The target is the head-tail connector protein of Phascolarctobacterium.

Target sequence: MDLEEVKLYLRITNDVEDGLLERMMSVAEGIISDAVTGYDEKIMNDRFKAKAEMCQMALIAELYENRNQGGREPKDYGFTVRTMITQMQYWGGG

Starting nanobody, numbered sequentially along its chain: DVQLVESGGGLVQAGGSLGLSCAASGTLYKHNVMGWYRQAPGKQREMVATSSSGGSIIYADSAKGRFTISRDNAKNTVYLQMNSLKPEDTAVYYCNYFAVDGSLREYDYWGQGTQVTVSS

Modelled complex:
């Protein structure tokens, strides 16, 4: 997954926030990798990789939606992201 | 709060090398990305290289092949080795610490910058 795919998903047509998006992409990957035991081995499976990319994209969308909301109290992952992280954690029956 | 201490800037001849370092201290977050940005007079600040706590590294096209970012997690310190420096690399280099906590709260901290000057 690259920056242009993220911008297409978020319907961003300019380059103003490219640096912010790249930082969000990196943090989102780290969050998923840390939350999933054996991520480096699981990511070699194509179906797992597709789910991990969907989860990363959904997490980036949440971070982007909440950007620049100074006094707003952020919440834990949305239901969809949390569900995908759980599915990835227990991938392959264990 | 996160405090960033940059070091390693200075004056160097074209073709030379410099190493930058940035140490983060204070209230640190597990999921973060540290990196280097630069701003030349009259230009917008641009990314040079970033390194995430999870091991992801990104380079700007202008830095690829010449600059190397590395990270010491024990010291919460990021390094930028800059080789084959050119006059167009002259800029103030800023350290950035971007993080997200368990409640998805976003934190964006910047150093005060260190001057890098490359003379021809």
């Amino acid at each position: 997954m690259d920056l242009e795919e993220v911008k297409l998903y978020l319907r961003i047509t300019n380059d103003v926030e490219d640096g912010l998006l790249e930082r969000m992409m990196s943090v989102a990957e780290g969050i998923i990798s840390d939350a999933v035991t054996g991520y480096d081995e699981k990511i070699m499976n194509d179906r797992f990789k597709a789910k991990a990319e969907m989860c990363q994209m959904a997490l980036i969308a949440e971070l982007y939606e909440n950007r620049n909301q100074g006094g707003r109290e952020p919440k834990d992952y949305g239901f969809t992201v949390r569900t995908m992280i759980t599915q990835m954690q227990y991938w392959g029956g264990g | 709060d996160v405090q960033l201490v940059e070091s390693g800037g200075g004056l160097v001849q074209a073709g030379g090398s410099l190493g930058l370092s940035c140490a983060a201290s204070g209230t640190l977050y597990k999921h973060n990305v540290m990196g280097w940005y630069r701003q030349a007079p009259g230009k917008q600040r641009e990314m040079v290289a970033t390194s995430s706590s999870g091991g992801s590294i990104i380079y700007a096209d202008s830095a690829k092949g010449r600059f190397t970012i590395s990270r010491d997690n024990a010291k919460n310190t990021v390094y930028l080795q800059m080789n084959s420096l050119k006059p167009e690399d002259t800029a103030v280099y800023y350290c950035n610490y971007f993080a997200v906590d368990g409640s998805l709260r976003e934190y964006d901290y910047w150093g005060q910058g260190t001057q890098v000057t490359v003379s021809s």

All structures and binding changes described here are computed predictions, not laboratory observations.

Binder Val33, in CDR1, rests against target Arg23, Ser26 and Val27, while Ser103, in CDR3, shares a backbone hydrogen bond with target Lys75. With Val33 to Thr and Ser103 to Pro, would the binder hold on more firmly?

Result: No, predicted binding weakens. The mutant cannot be placed reliably on the target, so contacts offer no explanation.

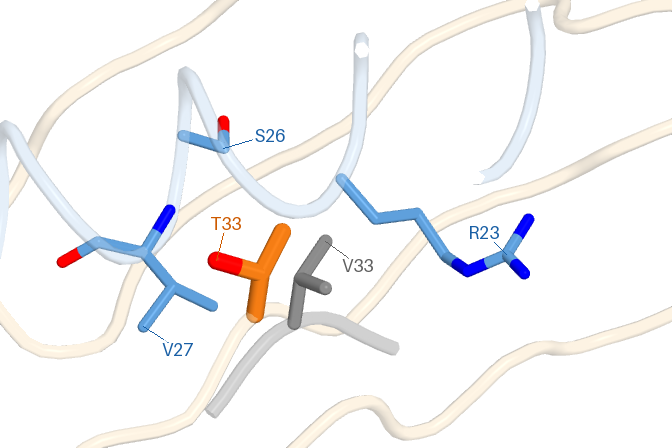
Val33 to Thr, with the old side chain gray, the new one orange, and target Arg23, Ser26 and Val27 blue. Dashes in these pictures mark polar contacts in a single prediction; some don't hold up in repeat predictions, and the text doesn't count them.

In CDR3, Asn96 hydrogen-bonds to target Arg23, and Phe98 covers target Leu20, Arg23, Met24 and Val27. Asn96 to His with Phe98 to Leu: keep or toss?

Result: Toss; modelled binding is far worse. No dependable pose emerges, and neither substitution can be singled out.

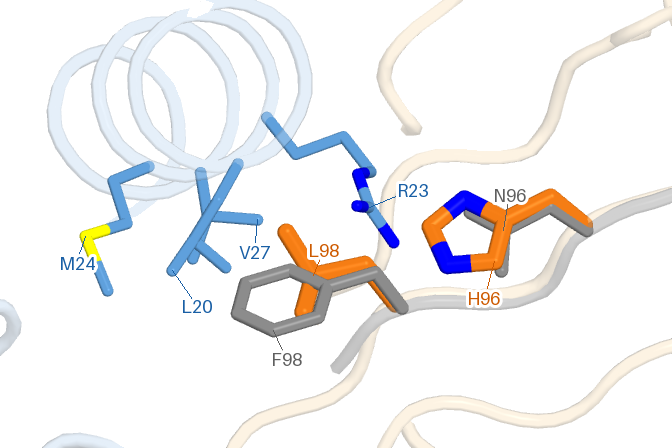
Asn96 to His and Phe98 to Leu, overlaid on the earlier pose, with target Leu20, Arg23, Met24 and Val27.

Ser52, in CDR2, grazes target Ser26, and Glu106, in CDR3, leans on target Leu63. True or false: Ser52 to Val with Glu106 to Gly would outperform the starting design.

Result: False, they roughly tie in predicted binding, and the start remains the working design. Valine settles against target Ser26, but glycine nearly lets go of Leu63, and CDR3 loses its bond to target Lys75. Gains and losses may cancel.

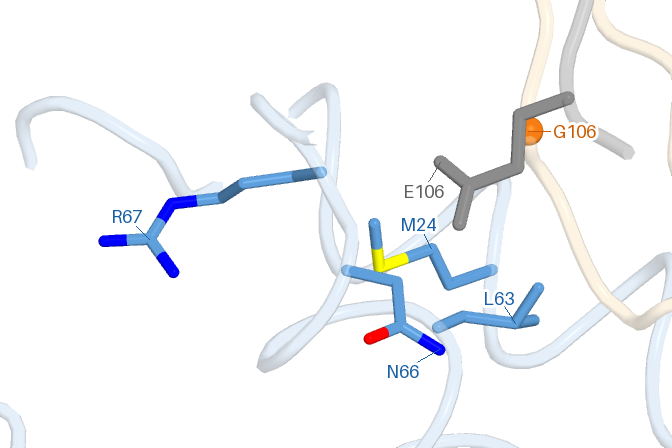
Glu106 to Gly beside target Leu63, Asn66 and Arg67.

Ile58, also in CDR2, brushes target Glu22 and Ser26, the latter grazed by binder Ser52 too. Would Ser52 to Asn with Ile58 to Arg give a firmer hold?

Result: Yes, the computed hold is firmer, and both substitutions enter the working design. Asparagine hydrogen-bonds to the backbone of target Ser26, and arginine forms a salt bridge with target Glu22. Replacing glancing contacts with polar partnerships probably helps, though either could be responsible.

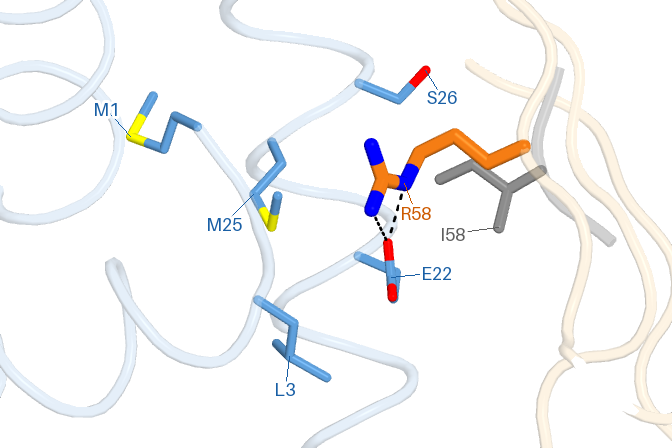
Ile58 to Arg near target Glu22, Met25 and Ser26.

Gly54, in CDR2, has no steady partner. In CDR3, Ser103 now only skims target Pro74, and Glu106 rests on target Leu63. Gly54 to His, Ser103 to Gly and Glu106 to Gln: keep or toss?

Result: Keep all three; predicted binding improves. Histidine lightly meets target Gly30, Ser33 and Asp34, and glycine skims the target loop from Lys75 to Tyr77. Glutamine adds a hydrogen bond to the backbone of target Leu63. Its amide can donate a hydrogen where glutamate cannot, which may contribute.

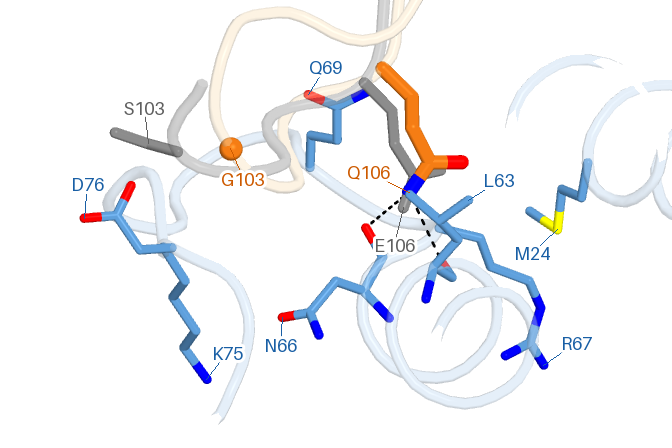
Glu106 to Gln and Ser103 to Gly with target Leu63, Arg67, Lys75 and Asp76.

Ser56, in CDR2, hydrogen-bonds to target Glu29. Leu104, in CDR3, contacts target Glu62, Leu63, Asn66 and Lys75 through Tyr77, with a backbone bond to Lys75. True or false: Ser56 to Thr with Leu104 to Pro would beat the working design.

Result: True, it is predicted to bind better, and both carry forward. Threonine keeps the bond to target Glu29, which binder Asn52 now also reaches. Proline sits against target Asn66, Pro74 and Tyr77. It gives up the backbone bond, but may compensate by stiffening CDR3 in a suitable shape.

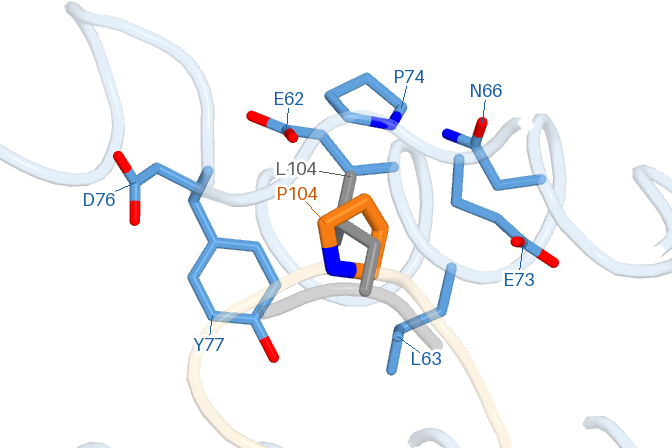
Leu104 to Pro among target Leu63, Asn66, Pro74 and Tyr77.

In CDR3, Gly102 skims target Lys75, Asp76 and Tyr77, and Arg105 lies against target Glu73. Would Gly102 to Ser with Arg105 to Gly tighten the grip?

Result: No, the modelled grip is much weaker. Serine only brushes target Asp76, position 105 loses its partner, and a hydrogen bond from the backbone of binder Gly103 to target Tyr77 disappears. Moving the flexible glycine may reshape the loop.

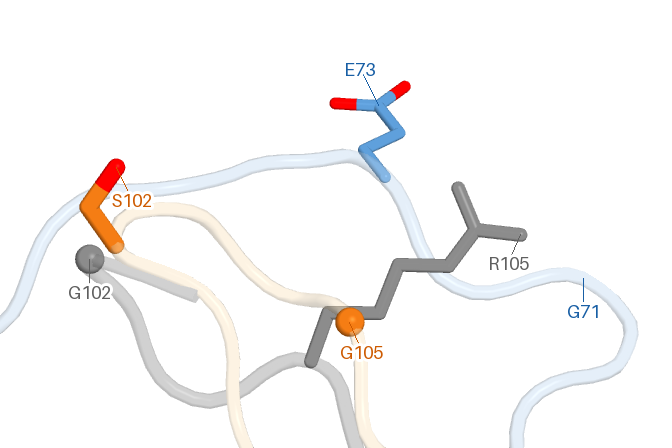
Gly102 to Ser and Arg105 to Gly with target Gly71 and Glu73.

His31, in CDR1, touches target Ile31 and hydrogen-bonds to Asp34. Binder His54 now bonds to target Ser33 and Asp40, and binder Gly103 to target Tyr77. His31 to Asn, His54 to Gly and Gly103 to Tyr: keep or toss?

Result: Toss; expected binding falls sharply. Asparagine retains only target Ile31, and glycine makes no lasting contact. Tyrosine reaches target Leu59, Glu62, Leu63 and Tyr77, but binder Pro104 leaves target Pro74 and Tyr77. The losses apparently outweigh the new packing.

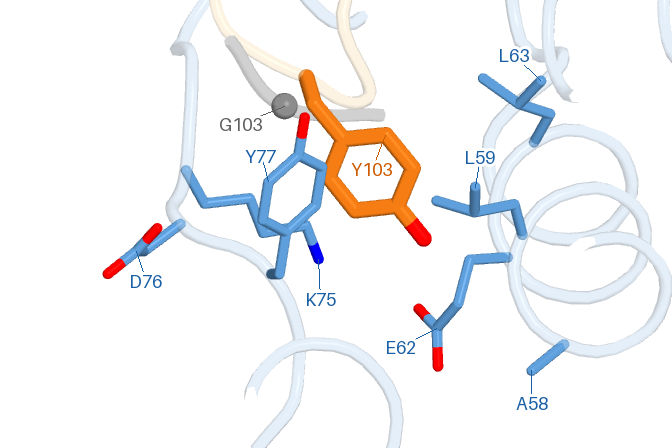
Gly103 to Tyr among target Leu59, Glu62, Leu63 and Tyr77.

Binder Asn96 bonds to target Arg23, and binder Gly103 to target Tyr77. True or false: Asn96 to Ser with Gly103 to Glu would outdo the working design.

Result: False, it is predicted to bind less well. The shorter serine scarcely reaches target Arg23, which also loses its bond from binder Tyr37. Glutamate rests on target Pro74 without the Tyr77 bond, and binder Arg58 loses its salt bridge. These broken polar links plausibly explain the decline.

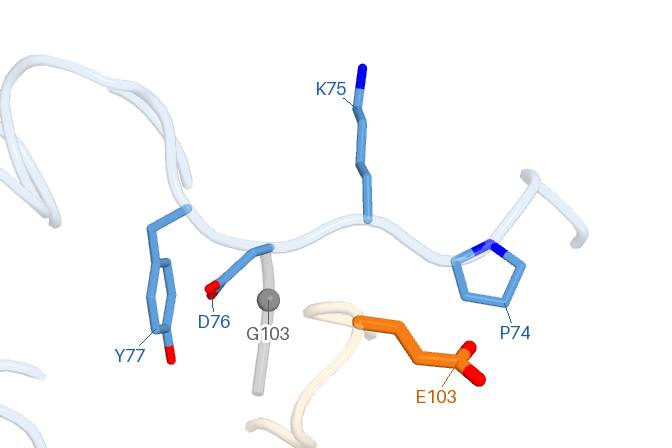
Gly103 to Glu beside target Pro74 through Tyr77.

Binder Asn52 bonds to target Ser26 and Glu29, and binder His54 to target Ser33 and Asp40, while Gly102 in CDR3 skims the target loop. Would Asn52 to Ser, His54 to Gly and Gly102 to Ser make the binder hold more firmly?

Result: No, far less firmly in the prediction. Both serines make only faint contact, and glycine makes none that lasts. The bond to target Tyr77 and the bridge to Glu22 also go, suggesting that CDR2 and CDR3 loosen together.

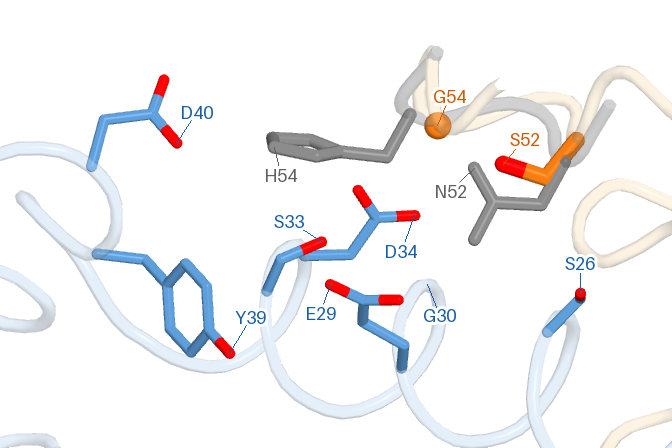
Asn52 to Ser and His54 to Gly with target Ser26, Glu29, Ser33 and Asp40.

Binder His54 lies against target Ser33, bonding to it and to Asp40. His54 to Lys alone: keep or toss?

Result: Either; computed binding is about the same, and histidine stays. Lysine keeps the packing and bond at target Ser33 but loses Asp40, which suggests the Asp40 bond is dispensable or offset elsewhere.

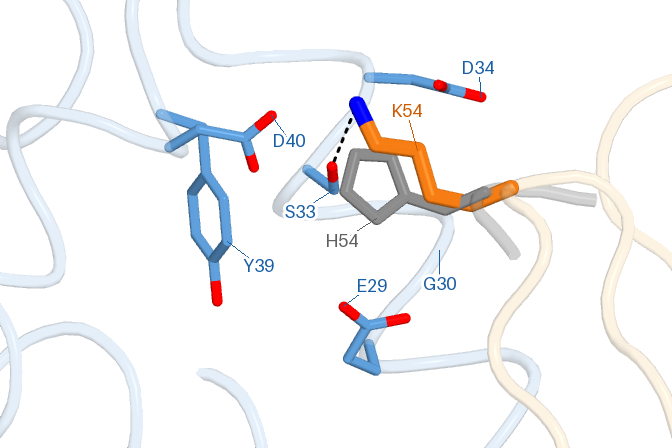
His54 to Lys near target Ser33, Asp34 and Asp40.

Binder Arg58 pairs with target Glu22, and binder Phe98 spans target Leu20, Arg23, Met24 and Val27. True or false: Arg58 to Lys with Phe98 to Leu would outperform the working design.

Result: False, modelled binding is worse. Lysine preserves the salt bridge, whereas leucine loses target Leu20 and Met24. The likelier cause is that leucine is too small to cover this hydrophobic patch, though the mutant does not isolate it.

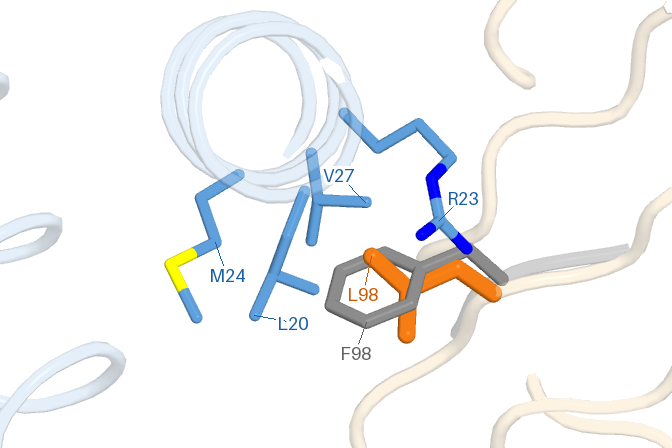
Phe98 to Leu with target Leu20, Arg23, Met24 and Val27.

Binder His31 sits against target Ile31 and Asp34, hydrogen-bonding to the latter. Would His31 to Met strengthen the hold?

Result: Yes, the predicted hold is stronger, and methionine joins the working design. It touches both target residues without the hydrogen bond, while binder Lys30 regains a salt bridge with target Asp34. A flexible, nonpolar side chain may suit the target's isoleucine while leaving the aspartate to a charged partner.

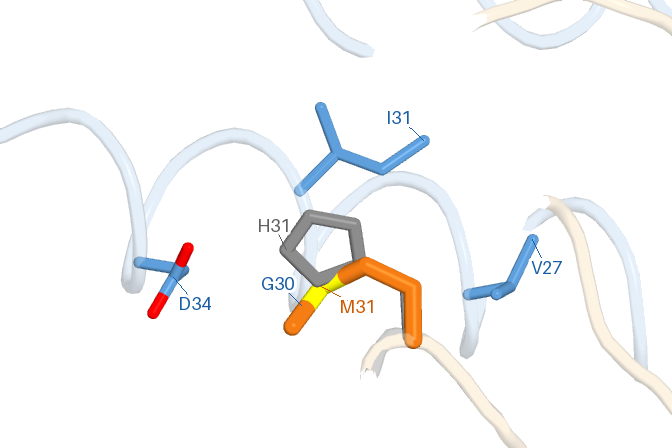
His31 to Met beside target Val27, Gly30, Ile31 and Asp34.

Binder Arg58 now only brushes target Glu22 and Met25, while binder Phe98 still covers its patch around target Met24. Arg58 to Asn with Phe98 to Arg: keep or toss?

Result: Toss; predicted binding drops steeply. There is no trustworthy pose to inspect, but a positive charge would plausibly fit poorly on a greasy surface beside target Arg23.

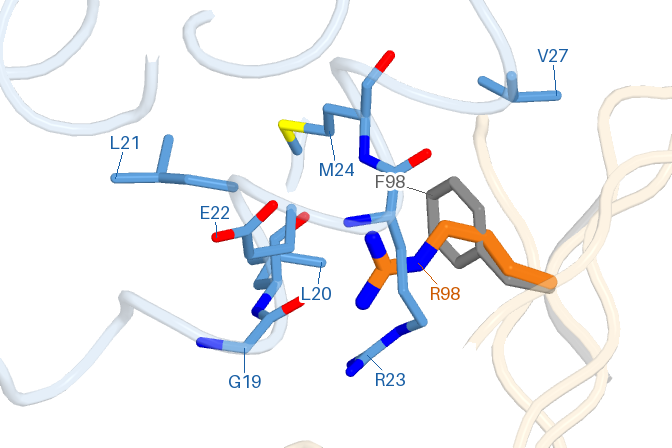
Phe98 to Arg, overlaid on the earlier pose, with target Leu20, Arg23, Met24 and Val27.

Binder Gly102 makes only light contact with target Lys75, Asp76 and Tyr77. True or false: Gly102 to Leu alone would beat the working design.

Result: False, computed binding is far worse. Leucine merely grazes target Tyr77, binder Gly103 loses its bond to that residue, and binder Pro104 leaves target Asn66 and Pro74. Glycine probably permits a turn or close approach that a side chain disrupts.

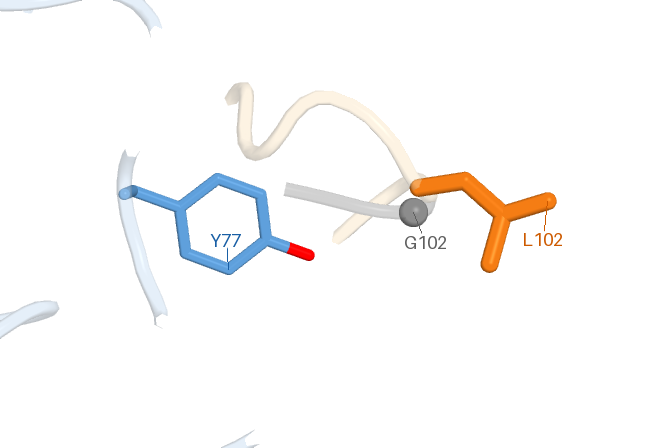
Gly102 to Leu next to target Tyr77.

In CDR3, Gly102 skims the target loop, Arg105 meets target Glu73, and Gln106 bonds to target Leu63 and touches Arg67. Would Gly102 to Glu, Arg105 to Gly and Gln106 to Met secure a firmer grip?

Result: No, a much weaker one is expected. Methionine adds target Met24 and a backbone bond with Gly71, but gives up the Leu63 bond. Glutamate hardly engages, and position 105 loses contact. Replacing binder Gly102 is a reasonable suspect, though all three substitutions may matter.

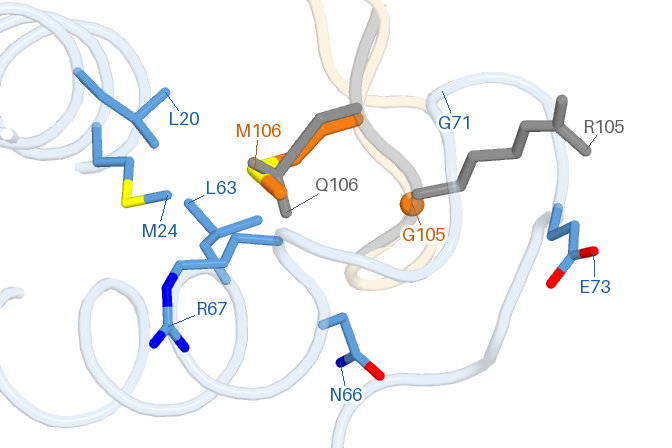
Gln106 to Met and Arg105 to Gly with target Met24, Leu63, Gly71 and Glu73.

Binder Arg58 lightly touches target Glu22 and Met25, as binder Gly102 does target Lys75 through Tyr77. Arg58 to His with Gly102 to Phe: keep or toss?

Result: Toss; modelled binding worsens greatly. Histidine finds no steady partner. Phenylalanine rests on target Asp76, but its CDR3 neighbours lose target Glu73, Pro74 and the Tyr77 bond, again suggesting a distorted loop.

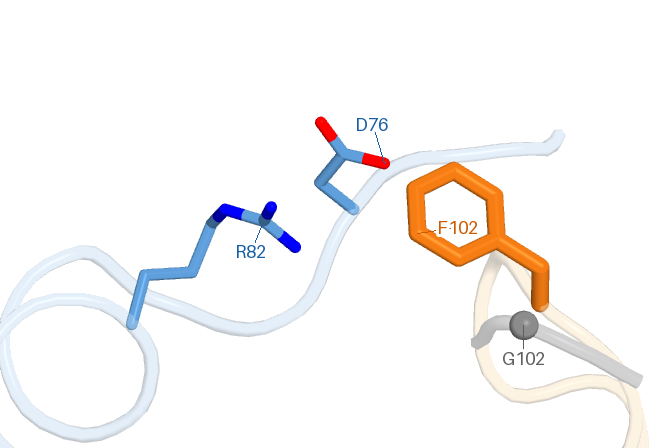
Gly102 to Phe near target Asp76 and Arg82.

The best design overall carries His31 to Met, Ser52 to Asn, Gly54 to His, Ser56 to Thr, Ile58 to Arg, Ser103 to Gly, Leu104 to Pro and Glu106 to Gln. It is predicted to bind far better than the start, with a confidently modelled interface.

Final sequence: DVQLVESGGGLVQAGGSLGLSCAASGTLYKMNVMGWYRQAPGKQREMVATSNSHGTIRYADSAKGRFTISRDNAKNTVYLQMNSLKPEDTAVYYCNYFAVDGGPRQYDYWGQGTQVTVSS

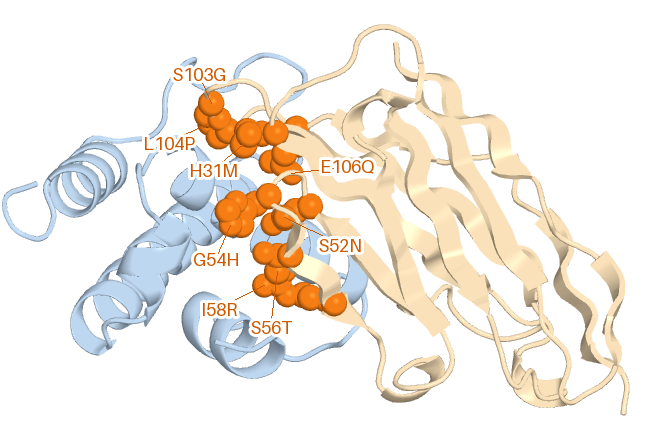
The whole final complex, with the target pale blue, the binder pale orange, and side chains that differ from the start as orange spheres.

Along the target's helix from Leu20 to Asp34, the predictions favor a hydrophobic core ringed by polar partners. The binder supplies the core with aromatic Phe98 and nonpolar Met31, Val33 and Val100. Binder Tyr37, Asn96 and Asp108 hold target Arg23, and binder Lys30 pairs with target Asp34. In CDR2, hydrogen-bonding side chains are preferred: Asn52 and Thr56 for target Glu29, and histidine or lysine at 54 for target Ser33. The role of binder Arg58 is less certain, since its salt bridge does not persist.

Near the target's loop from Glu73 to Tyr77, the predictions favor a CDR3 with Gly102, Gly103, Pro104 and Arg105, followed by Gln106 bonding to the backbone of target Leu63. They argue most directly against replacing binder Gly102, despite its sparse contacts. On the evidence of combined substitutions, they also discourage shrinking or charging position 98, shortening the polar side chains at 52, 54 and 96, and stripping the side chain from 105.